An arginine stood at the center of the site, its long, positively charged side chain reaching out from a helix. It belonged to amantadine-binding protein, a synthetic construct, and our binder was an antibody Fv.

The target sequence: GSHMGDAQDKLKYLVKQLERALRELKKSLDELERSLEELEKNPSEDALVENNRLNVENNKIIVEVLRIILELAKASAKLA

The starting antibody: VH: QVQLQQWGAGLLKPSETLSLTCGVYGESISDYDWSWVRQPPGKRLEWIGEIDGDEWTLYHPSLKSRVTISLDMSKNQFSLNLTSVTAADTAVYFCARLVFKLSDFFDPWGQGTLVTVSS VL: DIQMTQSPSFVSASVGDRVTITCRASQGIGSRLAWYQQKPGKAPKLVIYAASNLQSGVPSRFSGSGSGTEFTLTISSLQPEDFATYYCQHQDEYMSFGQGTKLEIK

Nothing here was measured: the structures were predicted, and every effect on binding was a model's judgment of the interface. I'll mark heavy and light chain residues with H: and L:, leave target residues unprefixed, and number each chain sequentially rather than by an antibody scheme.

That arginine, Arg20, formed salt bridges with H:Asp33, H:Glu50 and H:Asp104. To one side, the third light loop and second heavy loop met Asp9, Lys10, Lys12, Tyr13 and Lys16. The third heavy loop reached across to another helical stretch, from Glu57 to Ile68. Each step was built on the best design so far, which I'll call the baseline.

We began with H:L58R + L:D92Y + L:Y94T. H:Leu58 had rested against Asp9 and Tyr13, L:Asp92 had paired with Lys10, and L:Tyr94 had hydrogen-bonded to Asp6 and Asp9. The combination was predicted to weaken binding greatly. The arginine still touched Tyr13 and the new tyrosine made a backbone hydrogen bond to it, but the threonine found no lasting partner. Losing the Lys10 salt bridge along with neighboring hydrogen bonds probably contributed.

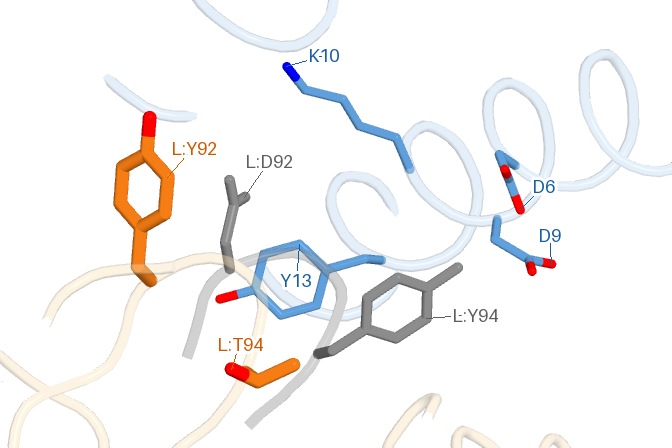
L:D92Y + L:Y94T near Asp6, Asp9, Lys10 and Tyr13, with old side chains in gray, new ones in orange and target residues in blue. In every panel, a dashed line is a polar contact in that particular model; some don't hold up in repeat predictions, and the text doesn't count them.

Next came H:F100I + H:K101R + L:D92T. The H:Phe100 ring had lain among Gln17, Arg20, Ala21, Glu64 and Ile68, while H:Lys101 paired with Glu57 and L:Asp92 with Lys10. This design scored far below the baseline. The model could not place the antibody reliably, so there were no contacts to interpret. Perhaps isoleucine was too short to span both helices.

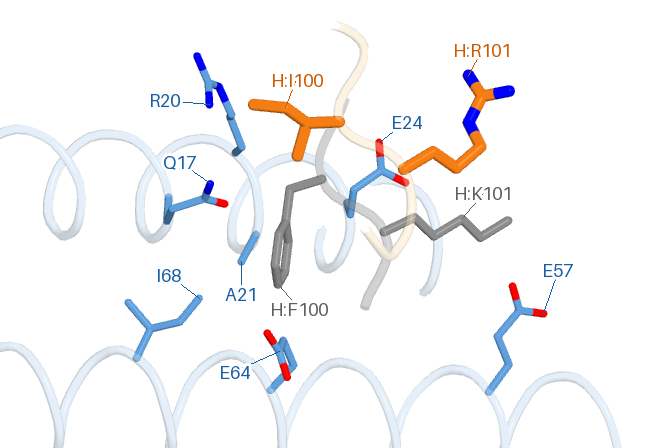
H:F100I + H:K101R, with Gln17, Arg20, Glu57, Glu64 and Ile68.

The third step was H:G53R + H:F100Y + L:M95Y. Of the old residues, only the phenylalanine, lying across the two helices, had touched the target consistently. The result was more likely to bind, by the model, and all three replacements entered the baseline. H:Tyr100 kept most of the ring's packing and hydrogen-bonded to Glu64. L:Tyr95 hydrogen-bonded to Arg20, while H:Arg53 made no stable contact. Tyrosine offers a flat surface with a polar tip, which plausibly suited these charged surroundings, though no single replacement could be credited.

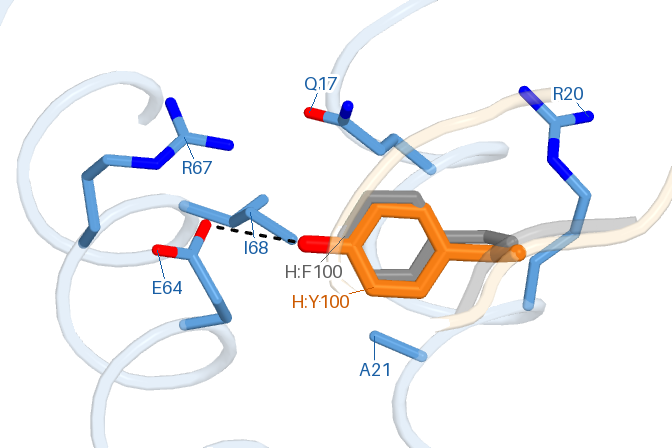
H:F100Y among Gln17, Arg20, Ala21, Glu64, Arg67 and Ile68.

Then came H:D31N + H:L102P + L:D92T. H:Asp31 had only grazed Arg23, H:Leu102 had leaned on Lys60 and Ile61, and L:Asp92 had held Lys10. Predicted binding fell sharply. Neither the asparagine nor the proline engaged the target, the threonine just brushed Tyr13, and H:Tyr100 lost Ile68. The likely cost was giving up a hydrophobic contact and a charge pair together.

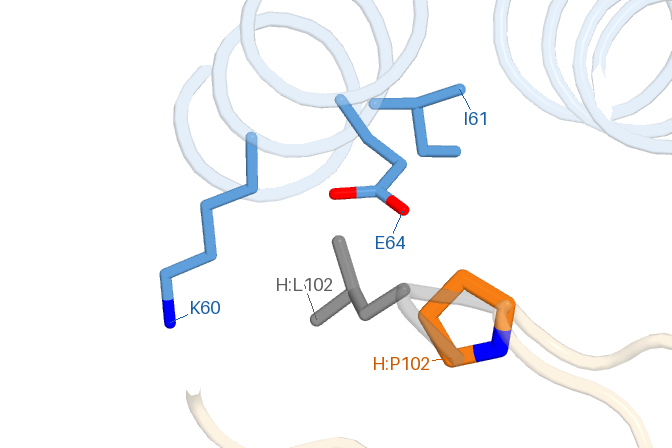
H:L102P beside Lys60, Ile61 and Glu64.

H:D31R + H:V99N + L:D92H changed the same aspartates, near Arg23 and Lys10, plus a valine with no regular partner. It scored below the baseline. Both new heavy chain residues stayed clear of the target, and the histidine merely skimmed Tyr13. Histidine cannot supply a negative charge for Lys10, which may explain part of the decline. H:Tyr100 also lost its packing against Gln17 and Ile68.

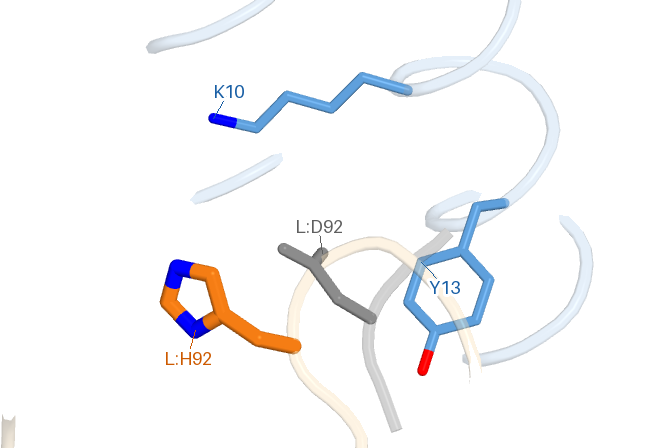
L:D92H beside Lys10 and Tyr13.

The sixth step was H:L58T + L:E93R + L:Y94L. H:Leu58 had covered Asp9, Lys12 and Tyr13. L:Glu93 had lain along Asp9, Lys10 and Tyr13, pairing with the lysine, and L:Tyr94 had bonded to Asp6 and Asp9. By the model, binding became much less likely. The arginine preserved the packing without the salt bridge, while the threonine and new leucine contributed almost no contact. I suspect this end of the interface was thinned in too many places at once.

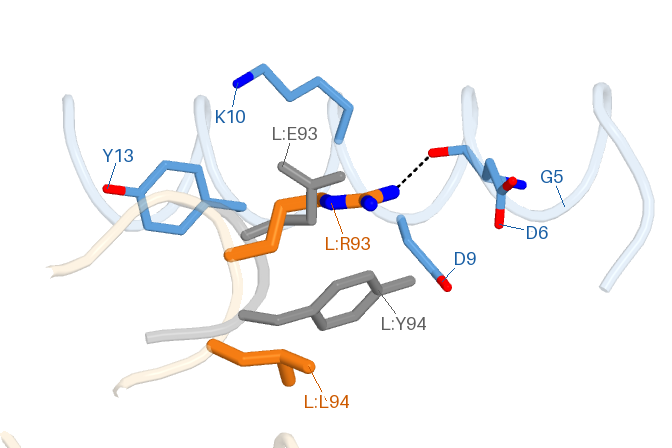
L:E93R + L:Y94L, with Asp6, Asp9, Lys10 and Tyr13.

H:D33S + H:Y59T + H:Y100M took us back to the center. H:Asp33 had bridged Arg20 and Arg23, H:Tyr59 had faintly touched Asp9, and H:Tyr100 had linked the helices. The step was predicted to weaken binding severely, and no trustworthy arrangement of the complex emerged. Removing both an acid and a ring from around Arg20 was a plausible cause, but there were no contacts to confirm it.

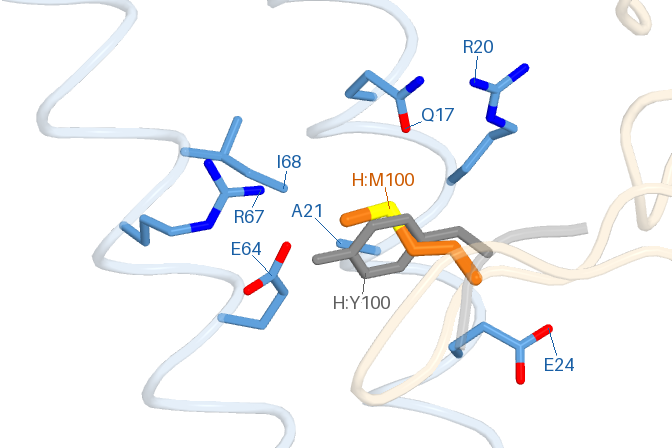
H:Y100M, with Gln17, Arg20, Ala21, Glu64 and Ile68.

Next was H:L58S + H:D104V + L:E93P. H:Asp104 had paired with Arg20 and hydrogen-bonded to Tyr13 and Gln17, while the leucine and glutamate covered the stretch from Asp9 to Tyr13. The design scored about level with the baseline and was not kept. The serine lost contact, the valine grazed Gln17, and the proline packed only against Tyr13. Elsewhere, H:Arg53 settled against Arg23. The contacts did not explain why so many losses cost so little.

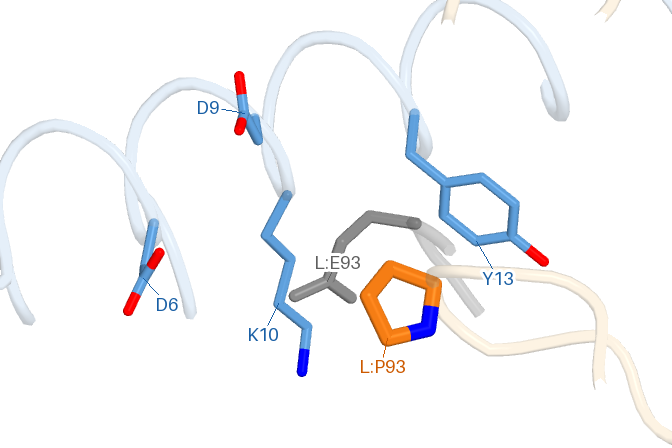
L:E93P near Asp6, Asp9, Lys10 and Tyr13.

In H:I51L + H:L98F + H:Y100S, the outgoing residues were an isoleucine off the interface, a leucine against Arg20, and the tyrosine spanning Arg20 to Glu64. The model made this one less likely to bind. H:Leu51 remained uninvolved, and both the phenylalanine and the serine touched Arg20. Serine, however, reached none of the tyrosine's other partners, so the missing ring seemed the likeliest reason.

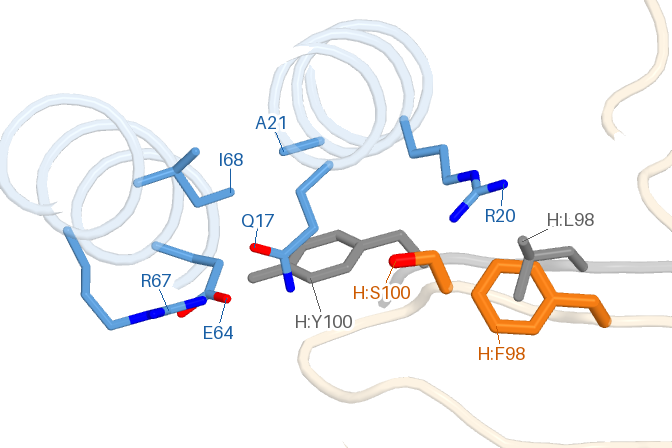
H:L98F + H:Y100S among Gln17, Arg20, Ala21, Glu64 and Ile68.

The tenth step was H:Y32A + H:L98R + H:K101Y. The old residues had, respectively, hydrogen-bonded to Lys27, rested on Arg20 and paired with Glu57. Binding was predicted to weaken. The new tyrosine touched Glu24 and hydrogen-bonded to Glu57, but alanine let go of Lys27. H:Arg98 bonded to Gln17 while placing its positive charge next to Arg20, and that repulsion may have outweighed the gains.

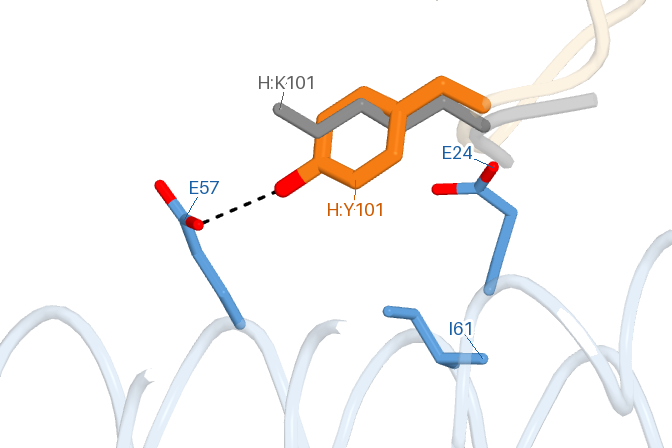
H:K101Y beside Glu24, Glu57 and Ile61.

Then we had H:Y32D + L:R32Y + L:E93F. H:Tyr32 had bonded to Lys27, L:Arg32 had pressed against the similarly charged Arg67, and L:Glu93 had paired with Lys10. This design scored above the baseline and replaced it. L:Tyr32 packed against and hydrogen-bonded to both Glu64 and Arg67. L:Phe93 covered Asp9, Lys10 and Tyr13, and H:Asp32 lightly touched Arg23 and Lys27. Trading repulsion for hydrogen bonds was an appealing explanation, although the replacements were never separated. The gain came even as L:Tyr94 lost its contacts, so those appeared dispensable here.

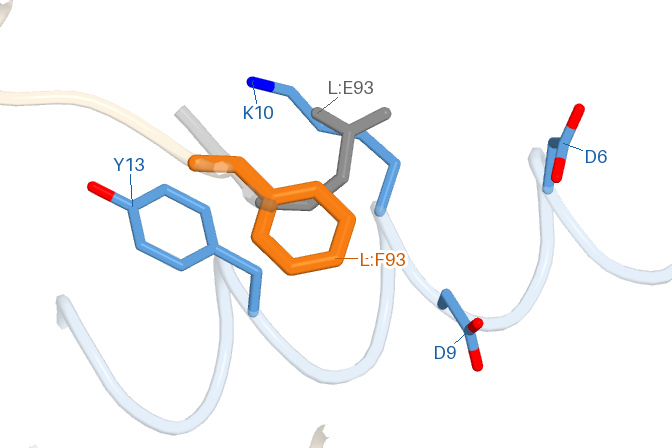
L:E93F near Asp6, Asp9, Lys10 and Tyr13.

H:W56D + H:D104P + L:S31N followed. H:Trp56 had spread over Lys12, Val15 and Lys16, H:Asp104 had engaged Tyr13, Gln17 and Arg20, and the serine had no steady partner. The model judged binding far less likely. The new aspartate paired with Lys16, while proline and asparagine made no lasting contact. A salt bridge was probably poor compensation for tryptophan's broad surface, and proline may have constrained the third heavy loop.

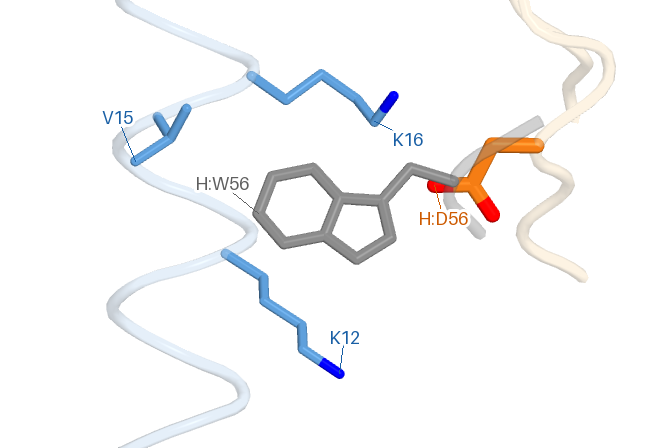
H:W56D beside Lys12, Val15 and Lys16.

The thirteenth step was H:D54R + L:Y32E + L:F93E. H:Asp54 had sat near the like charge of Glu19, L:Tyr32 against Glu64 and Arg67, and L:Phe93 over Asp9, Lys10 and Tyr13. It came in far below the baseline. The antibody adopted a different pose, with H:Arg54 pairing with Glu64, L:Glu32 pairing with Lys12, and L:Glu93 grazing Arg23. Swapping two rings for acids may have undermined the original fit.

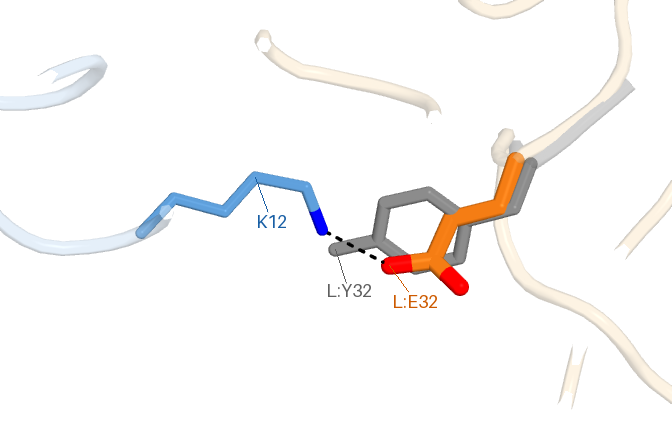
L:Y32E near Lys12, with the old binder laid onto the new pose.

Next came H:L98V + H:L102I + L:Y95F. The first leucine had touched Arg20, the second Lys60 and Ile61, and the tyrosine now lay against Tyr13. These replacements were predicted to weaken binding substantially. Valine scarcely reached Arg20, isoleucine only brushed Glu64, and phenylalanine lost contact. Hydrophobicity alone was apparently insufficient: valine and isoleucine branch closer to the backbone than leucine does, and they fill space differently.

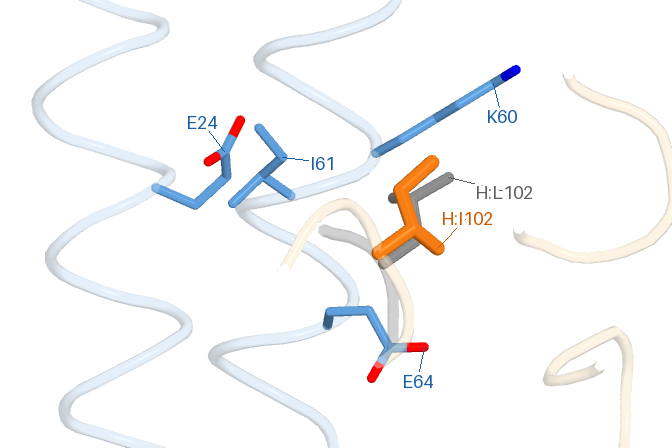
H:L102I, with Glu24, Lys60, Ile61 and Glu64.

With H:W56L + H:L58Y + L:Y32H, the tryptophan on Lys12, Val15 and Lys16 changed alongside the leucine on Asp9, Lys12, Tyr13 and Lys16 and the tyrosine on Glu64 and Arg67. The design was less likely to bind, by the model. H:Leu56 fell out of contact, H:Tyr58 retained just the lysines, and L:His32 kept only a hydrogen bond to Glu64. Reduced packing by both chains was the probable cause.

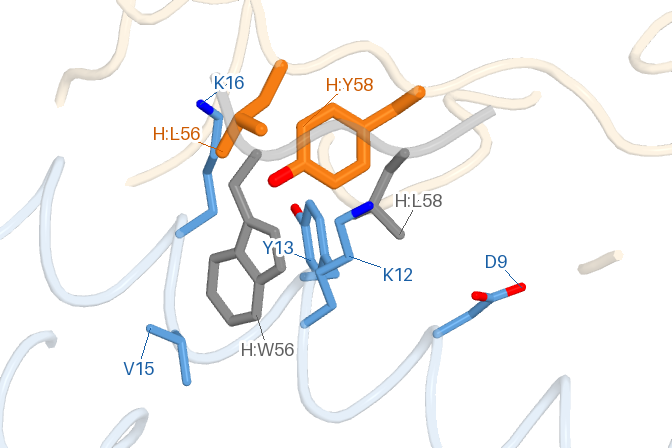
H:W56L + H:L58Y beside Asp9, Lys12, Tyr13, Val15 and Lys16.

The sixteenth step was H:D104P + L:G30E + L:S31N. Only the aspartate had held the target, through Tyr13, Gln17 and Arg20. This scored far below the baseline. L:Glu30 paired with Arg67, but the proline hardly met Gln17, and the antibody shifted, taking H:Trp56 off Val15. Since valine had been tolerated at H:104, proline's rigid backbone was a better suspect than the lost charge, though L:S31N accompanied it both times.

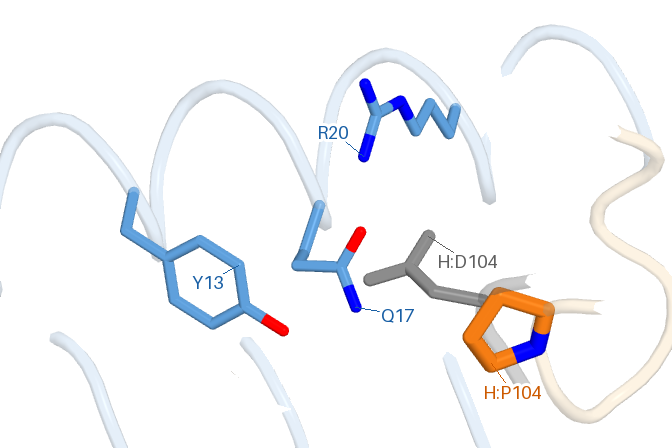
H:D104P beside Tyr13, Gln17 and Arg20.

Then came H:L102T + L:D92R + L:F93V. The leucine had rested on Lys60 and Ile61, the aspartate had held Lys10 and Tyr13, and the phenylalanine had covered those two and Asp9. A large loss of binding was predicted. Threonine made a backbone hydrogen bond to Glu24, arginine touched Tyr13 and paired with Glu71, and valine kept the ring's partners. The new polar contacts presumably could not replace the leucine's packing and the Lys10 salt bridge.

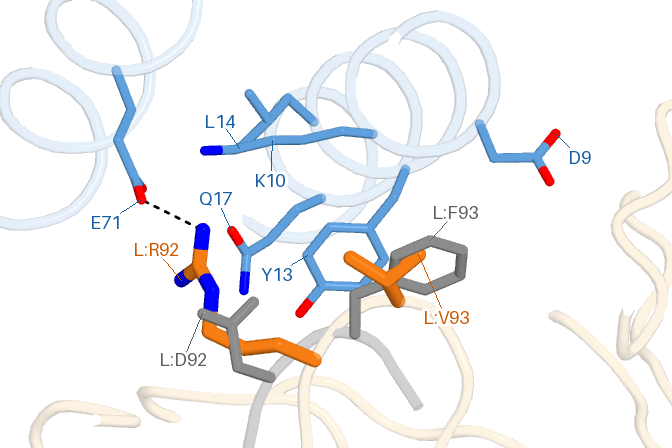
L:D92R + L:F93V, with Asp9, Lys10, Tyr13 and Glu71.

The best design was therefore the one from step eleven, carrying H:Y32D + H:G53R + H:F100Y + L:R32Y + L:E93F + L:M95Y. It scored above the starting antibody, with moderate confidence in its predicted interface.

Its sequence: VH: QVQLQQWGAGLLKPSETLSLTCGVYGESISDDDWSWVRQPPGKRLEWIGEIDRDEWTLYHPSLKSRVTISLDMSKNQFSLNLTSVTAADTAVYFCARLVYKLSDFFDPWGQGTLVTVSS VL: DIQMTQSPSFVSASVGDRVTITCRASQGIGSYLAWYQQKPGKAPKLVIYAASNLQSGVPSRFSGSGSGTEFTLTISSLQPEDFATYYCQHQDFYYSFGQGTKLEIK

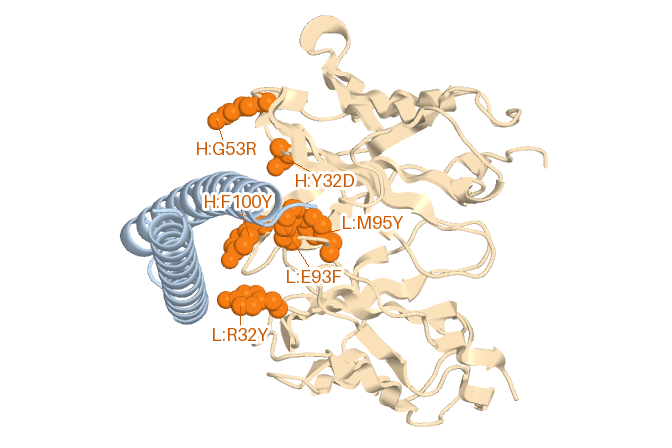
The whole final complex, with the target in pale blue, the binder in pale orange and side chains that differ from the start as orange spheres.

So what did this target want? Because replacements came in groups, each preference remained an inference. At the center, the predictions favored designs with acids around Arg20, including H:Asp33 and the never-varied H:Glu50, and a tyrosine at H:100 spanning the helices. They favored another tyrosine at L:32 for Glu64 and Arg67, tryptophan at H:56 across Lys12, Val15 and Lys16, and aspartate at L:92 for Lys10. Leucine suited H:98 against Arg20 and H:102 against Lys60 and Ile61, while rings at L:93 and L:95 fitted beside Tyr13. H:58 and H:104 showed some tolerance.

The predictions went against shrinking the rings at H:56 and H:100, putting proline in the third heavy loop, and placing positive charge beside Arg20 or Arg67. Even on so charged a surface, a new salt bridge did not rescue a design that had lost its packing. The model preferred aromatic side chains that lay against the target's long charged residues, ideally with a hydroxyl to bond to their tips.